# Side-chain substitutions at the interface of a minibinder with Cmr5

The target was the CRISPR type III-B/RAMP module-associated protein Cmr5 from Syntrophobacterales.

Target sequence: MDYDKEEYERRKRAIFEQMSKRGQQRILRLGYEKWDPFQEPKDPREQIRSSSAIRAGMILAQFYEEQKEDERFRQHHKDLMDLCRGILRRDTRARAIVAFCRWYEEQEREVLGDR

Starting binder sequence: MTFKELREEFKKKREELVKKYGPAKELEIIDIFREVVGLSWPPPNADLYLELFEALVNGDPKYEKNNSPEFLILVENLKKWIDRAVEIIEEILD

Predicted complex (target, then binder):
Amino acid sequence: MDYDKEEYERRKRAIFEQMSKRGQQRILRLGYEKWDPFQEPKDPREQIRSSSAIRAGMILAQFYEEQKEDERFRQHHKDLMDLCRGILRRDTRARAIVAFCRWYEEQEREVLGDR
Amino acid sequence: MTFKELREEFKKKREELVKKYGPAKELEIIDIFREVVGLSWPPPNADLYLELFEALVNGDPKYEKNNSPEFLILVENLKKWIDRAVEIIEEILD
Repeated sequence: MDYDKEEYERRKRAIFEQMSKRGQQRILRLGYEKWDPFQEPKDPREQIRSSSAIRAGMILAQFYEEQKEDERFRQHHKDLMDLCRGILRRDTRARAIVAFCRWYEEQEREVLGDR
Repeated sequence: MTFKELREEFKKKREELVKKYGPAKELEIIDIFREVVGLSWPPPNADLYLELFEALVNGDPKYEKNNSPEFLILVENLKKWIDRAVEIIEEILD
């Protein structure tokens, strides 16, 4: 048995055992044997420029800046981020939410305007 | 370097970025870090290093006492990644 391989496997097992149960299940599902926890990070610059998550974050930062009167909107960042990403992907859930909000505002304006 | 030391270093880098680009950008900055993790490692390492990164962000003490040589290798990889992510964030926000 190669000593370096034996030590590598010991270290790899030690890392695995320190992870959360959710993390362990993910590794088992994807393949423990091919997993190398010591792999160095690669440079992601080519992929980052087209990331919808980055674009959504930039949009929300502008939104928060323009909504300066209500800092409480930031408490809903996760929900707003999920919605914004859905809008960028044009998914049906996001489109339904937007359409309902627009419809509801129109109903309020029509009521107030008729009076 | 230890996980605790890296957390303090990350806290300082985070504060410097927020000071440079404004408090309105803080959530965007953290989201960029999260996205960069997922693009810097393939699965399942993206999940591993994201878990470590979230512990830095949230101040979770879970890993502070782990000084094993194998864990410290991960800490060094995470530091290398953080330094690169700061550069990328500056490229995006500038």

All structures and effects on binding described here came from computational prediction, and none was measured.

## Helices 2 and 3 of the binder

The first design combined Val36Ser in helix 2 with Asp47Ile in helix 3, and predicted binding favored it over the starting sequence. Asp47 had formed a salt bridge with target Arg26. Isoleucine gave up that pairing but lay against Gly23, Arg26 and Ile27 of the target, suggesting that this helical surface suited nonpolar packing. Binder residue 36 only grazed target Pro44 and Ile48 as either valine or serine. Ile47 was thus the likelier contributor, although neither substitution was tested alone. Both were carried forward into the parent sequence, the best design at any given stage.

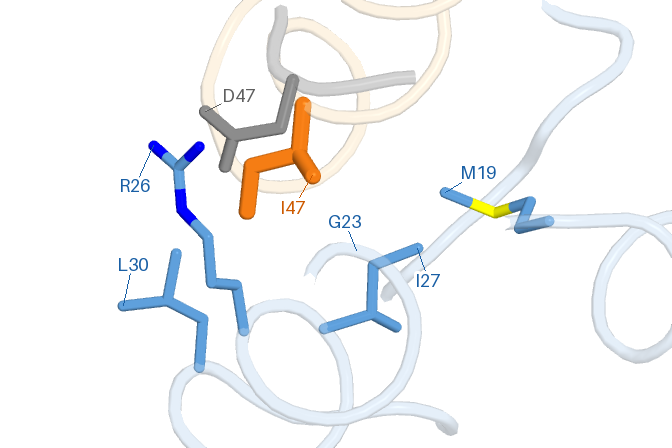
Asp47Ile is shown with the old side chain in gray, the new one in orange, and target residues including Gly23, Arg26 and Ile27 in blue. These views use one predicted model apiece and draw its polar contacts as dashes; some don't hold up in repeat predictions, and the text doesn't count them.

The design carrying Leu27Val and Tyr49Leu was predicted to engage the target less strongly than the parent sequence did. In helix 2, Leu27 had reached target Tyr64, Arg74 and His77, whereas the shorter valine reached only His77. In helix 3, leucine lacked the hydroxyl of Tyr49, and the hydrogen bond to the backbone of target Pro37 disappeared. Either loss could have explained the decline, and neither substitution was kept.

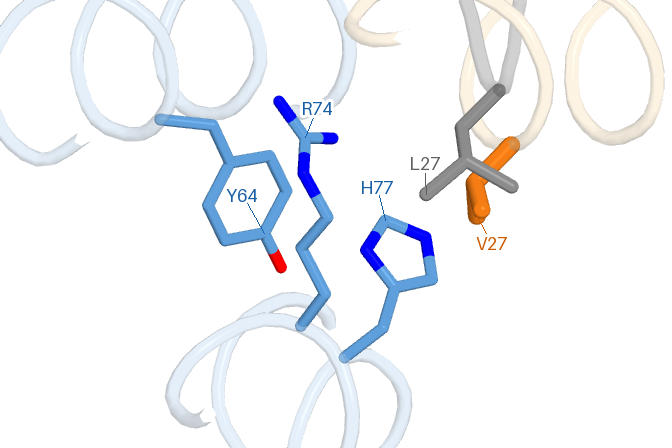
Leu27Val is shown beside target Tyr64, Arg74 and His77.

With Pro44Tyr, Tyr63Thr and Leu74Ile included, the binder was expected to track the parent sequence closely. Tyr44, in helix 3, preserved the proline's packing against target Leu30, Lys34 and Trp35 and added hydrogen bonds involving Leu30 and Trp35. The loop residue Thr63 lost the tyrosine's faint contact with target Gln18, Met19 and Ser20, while Ile74 in helix 4 met the same nonpolar patch as leucine. The effects may have been small or may have cancelled, and the parent sequence was retained.

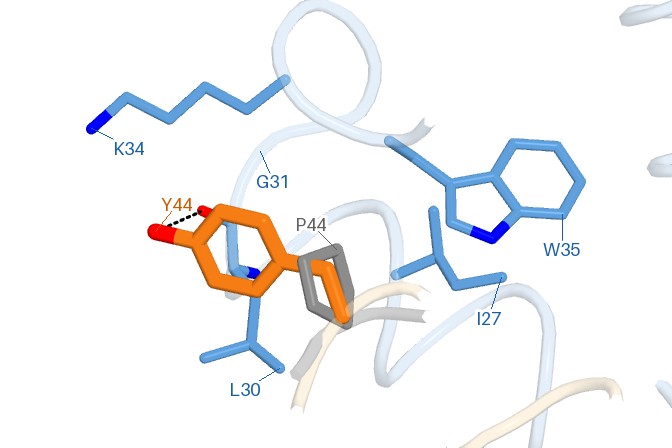
Pro44Tyr is shown among target residues including Leu30, Lys34 and Trp35.

When Leu27Pro, Asn45Thr and Tyr63Phe were made together, modelled binding was comparable to that of the parent sequence, which stayed in place. Unlike valine, proline at binder position 27 maintained contact with target Tyr64, Arg74 and His77, perhaps because its ring is tolerated near the start of a helix. Thr45, in helix 3, kept the hydrogen bond to the backbone of target Asp36 but lost the asparagine's bond to Gln39 and its packing against Trp35 and Asp36. Phe63 merely brushed target Gln18.

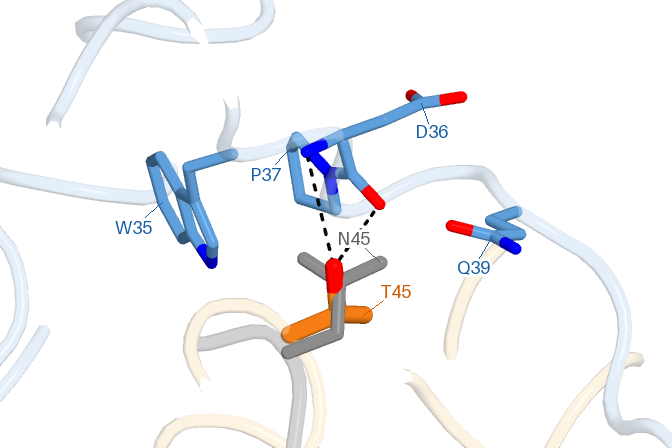
Asn45Thr is shown with target Trp35, Asp36, Pro37 and Gln39.

A related design joined Leu27Pro and Asn45Thr to Asn67Lys, and its predicted affinity was also level with that of the parent sequence. Pro27 and Thr45 made the same contacts as in the preceding design. Binder residue 67 lay in a loop and had no persistent partner as either asparagine or lysine, so the added charge apparently had nothing to act on. The design was not adopted.

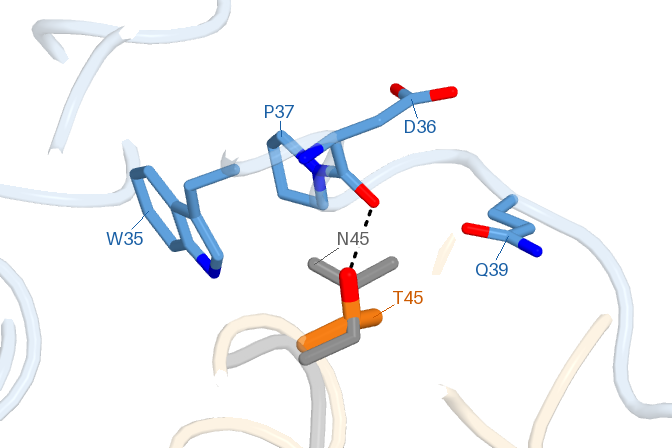
Asn45Thr is shown against the target segment containing Trp35, Asp36, Pro37 and Gln39.

## Around the target loop from Trp35 to Pro44

Together, Leu48Tyr, Asn77Glu and Trp81Met strongly disfavored predicted binding relative to the parent sequence and were discarded. Leu48, in helix 3, had fitted among target Ile15, Met19, Trp35 and Pro37, but the larger tyrosine contacted only Ile15 and Met19. In helix 4, Asn77 had hydrogen-bonded to the backbone of target Phe38 and Gln39. Glutamate, whose charged side chain cannot donate hydrogen bonds, lost these links and only rested against target Pro41. Met81 retained the tryptophan's contact with Pro41 and also reached target Pro44. The losses at positions 48 and 77 were the more plausible causes, though their shares could not be separated.

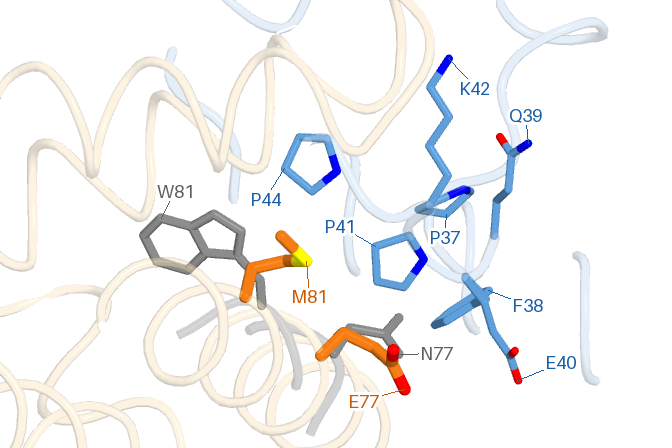
Asn77Glu and Trp81Met are shown with target residues including Phe38, Gln39, Pro41 and Pro44.

Leu27Pro and Asn45Thr, without a third substitution, tied with the parent sequence in predicted binding and did not replace it. Proline again preserved the leucine's contacts, and threonine again held the backbone of target Asp36. The tie implied that Tyr63Phe and Asn67Lys had each made little difference when added to this pair.

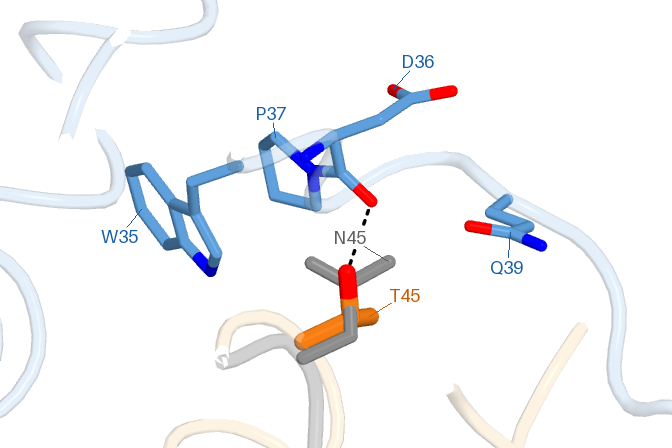
Asn45Thr is shown near Trp35, Asp36, Pro37 and Gln39 of the target.

The Pro42His design was computed to engage the target about as strongly as the parent sequence did. Proline in this binder loop had made only glancing contact with target Gln39 and Lys42, whereas histidine packed against both and hydrogen-bonded to Gln39. The richer contacts brought no evident benefit, possibly because the polar groups involved were equally well satisfied by water. Proline was retained.

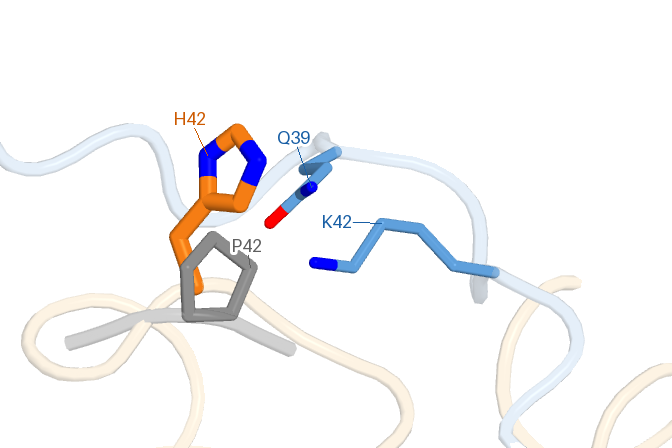
Pro42His is shown with target Gln39 and Lys42.

## The target surface from Gln47 to Glu65

With Glu28Leu, Ser36Val and Asn45Thr included, the binder was predicted to outbind the parent sequence. In helix 2, Glu28 had placed a charged side chain against target Gly57 and Met58. Leucine covered the same residues and extended to target Ala61, a better chemical match for a nonpolar surface. Position 36 returned to valine and packed against target Ile48, which serine had only skimmed, while Thr45 kept the backbone bond to target Asp36. Because earlier designs containing Thr45 had been neutral, the gain probably arose from one or both hydrophobic substitutions. All three entered the parent sequence.

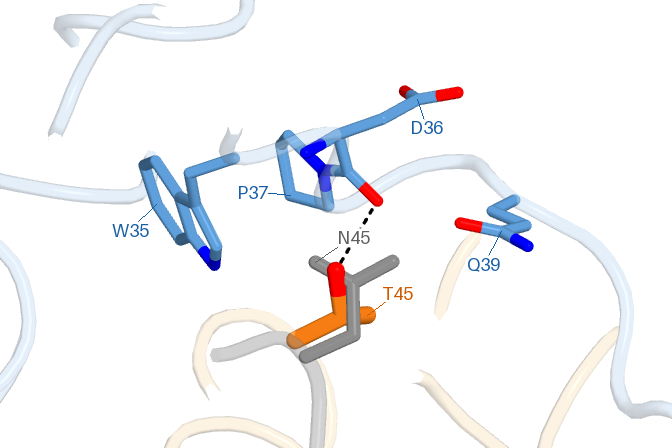
Asn45Thr is shown alongside target Trp35, Asp36, Pro37 and Gln39.

When Ala24Gly and Ile32Tyr were made in helix 2, expected binding was comparable to that of the new parent sequence. Glycine lost the alanine's contacts with target Tyr64 and Glu65. Tyr32 still packed against target Ile54, reached Gly57 and hydrogen-bonded to the backbone of Ile54 and Met58. Binder Leu28, however, lost contact with target Met58 and Ala61, suggesting that the aromatic ring gained ground at its neighbor's expense. Neither substitution was kept.

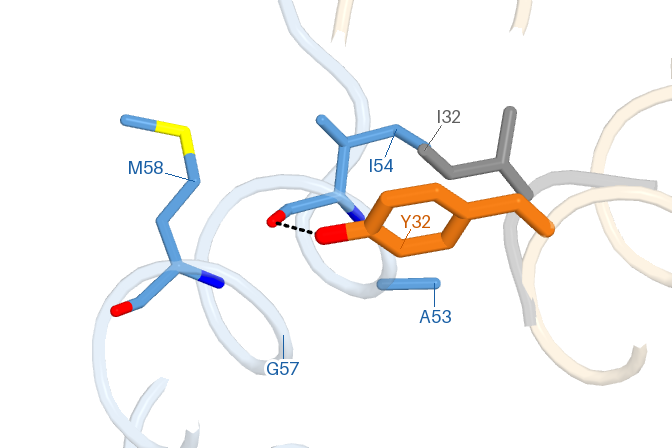
Ile32Tyr is shown with target Ala53, Ile54, Gly57 and Met58.

For Ala24Asp, Leu39Lys and Ile92Leu, computed affinity was essentially unchanged, and the parent sequence stood. Asp24 brought a negative charge close to target Glu65 without an evident net penalty. Lys39, in helix 2, lay against target Pro44, Gln47 and Ile48 as leucine had, presumably through the aliphatic part of its side chain. Leu92, in helix 4, preserved the contacts with target Ile54 and Met58.

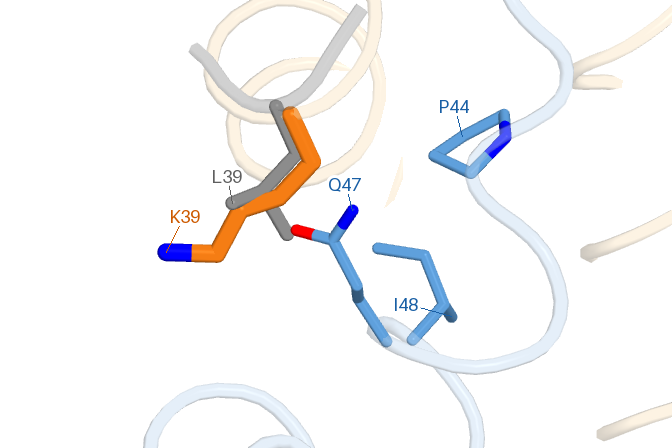
Leu39Lys is shown with target Pro44, Gln47 and Ile48.

Ile92Leu alone had a neutral influence on predicted binding and was not carried forward. Leucine touched target Ile48 in addition to Ile54 and Met58, but either isomer appeared sufficient to cover this hydrophobic patch. The result also implied that Ala24Asp and Leu39Lys had been roughly neutral as a pair.

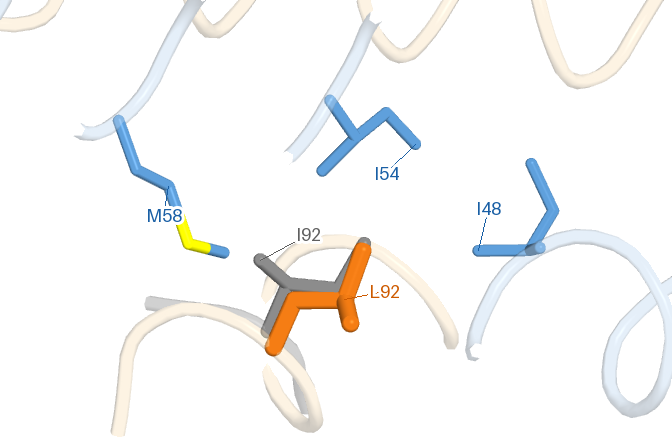
Ile92Leu is shown with target Ile48, Ile54 and Met58.

## The target regions around Gln18 and Pro41

The comparison of Asn66Asp and Glu87Asp with the parent sequence ended in a predicted tie, and neither was adopted. In the binder loop, aspartate maintained the asparagine's hydrogen bond to target Gln18. In helix 4, shortening Glu87 reduced its salt bridge with target Arg45 to a marginal contact. That bridge seemed dispensable, perhaps because binder Glu91 was also placed to pair with Arg45.

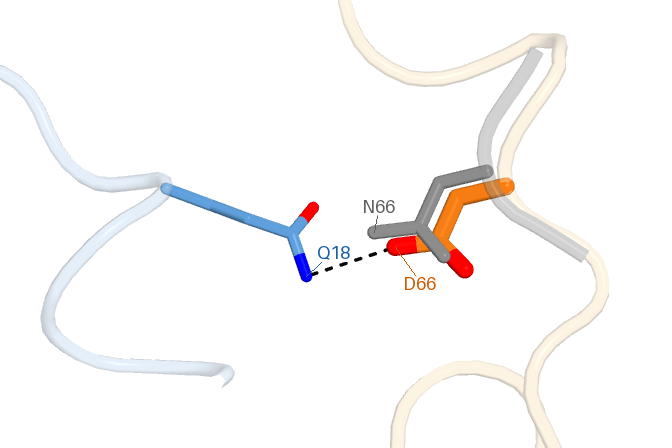
Asn66Asp is shown beside target Gln18.

The design carrying Ser40Asn and Leu48Arg was predicted to engage the target far less strongly than the parent sequence did and was set aside. Ser40, at the end of helix 2, had bonded to the backbone of target Lys42 through both its main chain and its hydroxyl. Asparagine lost these bonds and kept only the packing against target Pro41. Arg48 brought a charge to the hydrophobic site of Leu48, retaining target Met19 but losing Ile15, Trp35 and Pro37. Nearby, binder Glu51 lost its bond to the backbone of target Ser20. Either substitution could have been responsible.

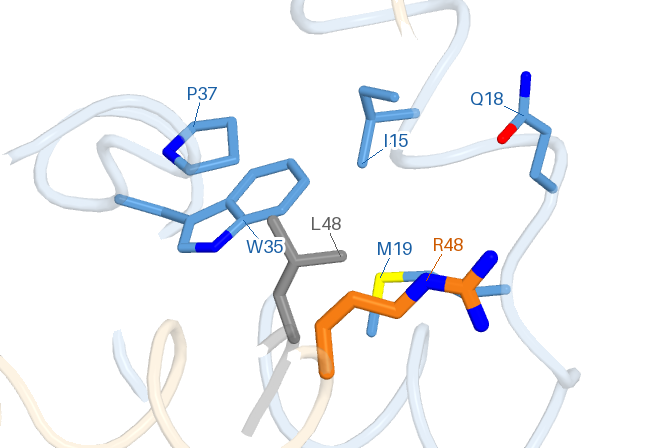
Leu48Arg is shown among target residues including Ile15, Met19, Trp35 and Pro37.

With Trp81Ala as its only substitution, the binder was expected to outbind the parent sequence. Tryptophan in helix 4 had rested against target Pro41, which alanine scarcely reached. Elsewhere, binder Lys80 gained contact with Pro41 and binder Val36 with target Pro44, while binder Glu91 lost packing against target Arg45. The contacts of residue 81 itself did not explain the gain, but removing its bulk may have let neighboring residues settle closer to the target loop. Ala81 joined the parent sequence.

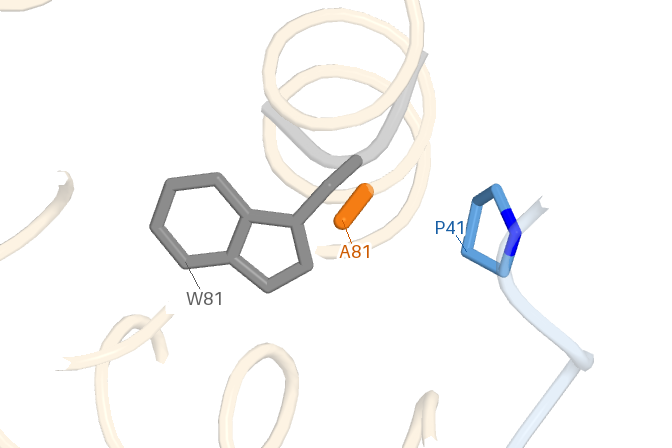
Trp81Ala is shown beside target Pro41.

When Ser40Trp was made, modelled binding was far poorer than that of the parent sequence, and serine was retained. Tryptophan kept the main-chain bond to target Lys42 and spread across target Pro41, Asp43 and Pro44, but the hydroxyl's bond to the Lys42 backbone was gone. Binder Arg84 also lost its bond to that backbone, although it gained a salt bridge with target Asp43. Wider packing apparently could not replace these hydrogen bonds, an interpretation consistent with the design containing Asn40.

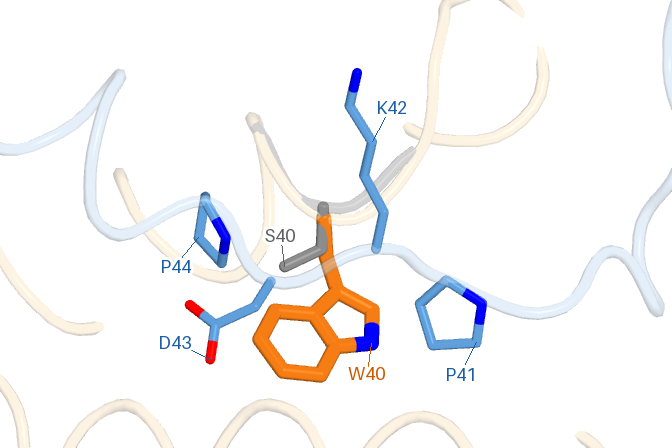
Ser40Trp is shown with target Pro41, Lys42, Asp43 and Pro44.

## The interface as a whole

The best design differed from the start by Glu28Leu, Asn45Thr, Asp47Ile and Trp81Ala. Its predicted binding was far better than that of the starting sequence, and its interface was modelled with confidence.

Final binder sequence: MTFKELREEFKKKREELVKKYGPAKELLIIDIFREVVGLSWPPPTAILYLELFEALVNGDPKYEKNNSPEFLILVENLKKAIDRAVEIIEEILD

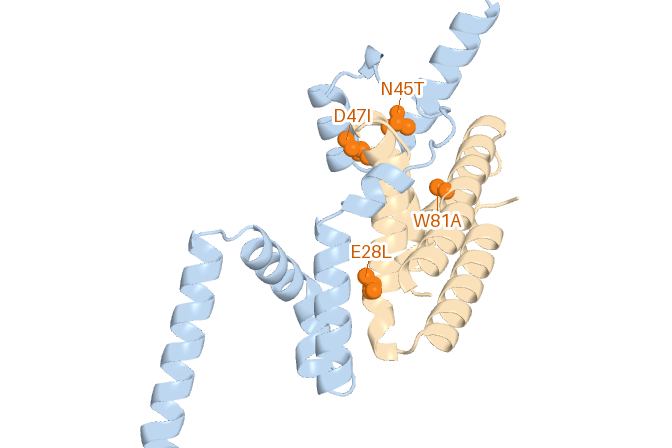
The whole final complex is shown with the target in pale blue, the binder in pale orange, and the side chains that differ from the start as orange spheres.

The predictions favored a binder that satisfied the backbone of the target loop from Asp36 to Lys42. The clearest preference was for a small hydrogen-bonding side chain, serine, at binder position 40. Tyr49 and Asn77 of the binder also bonded to this backbone, and designs replacing them fared worse, although always alongside other substitutions. Either asparagine or threonine served at position 45.

Around this polar network, the predictions favored aliphatic binder residues on the target's nonpolar surfaces: Leu48 among Ile15, Met19, Trp35 and Pro37, Ile47 against Gly23 and Ile27, and Leu28 against Gly57, Met58 and Ala61. These preferences were likewise inferred from combined substitutions. Binder position 27 accepted leucine or proline, position 92 accepted isoleucine or leucine, and position 81 did better with alanine than with tryptophan. Designs adding hydrogen bonds at positions 32, 42 or 44 brought no predicted advantage. The features to avoid, on these predictions, were a larger side chain at position 40 and, less certainly, a bulky or charged residue at 48 and the loss of a hydrogen-bond donor at 49 or 77.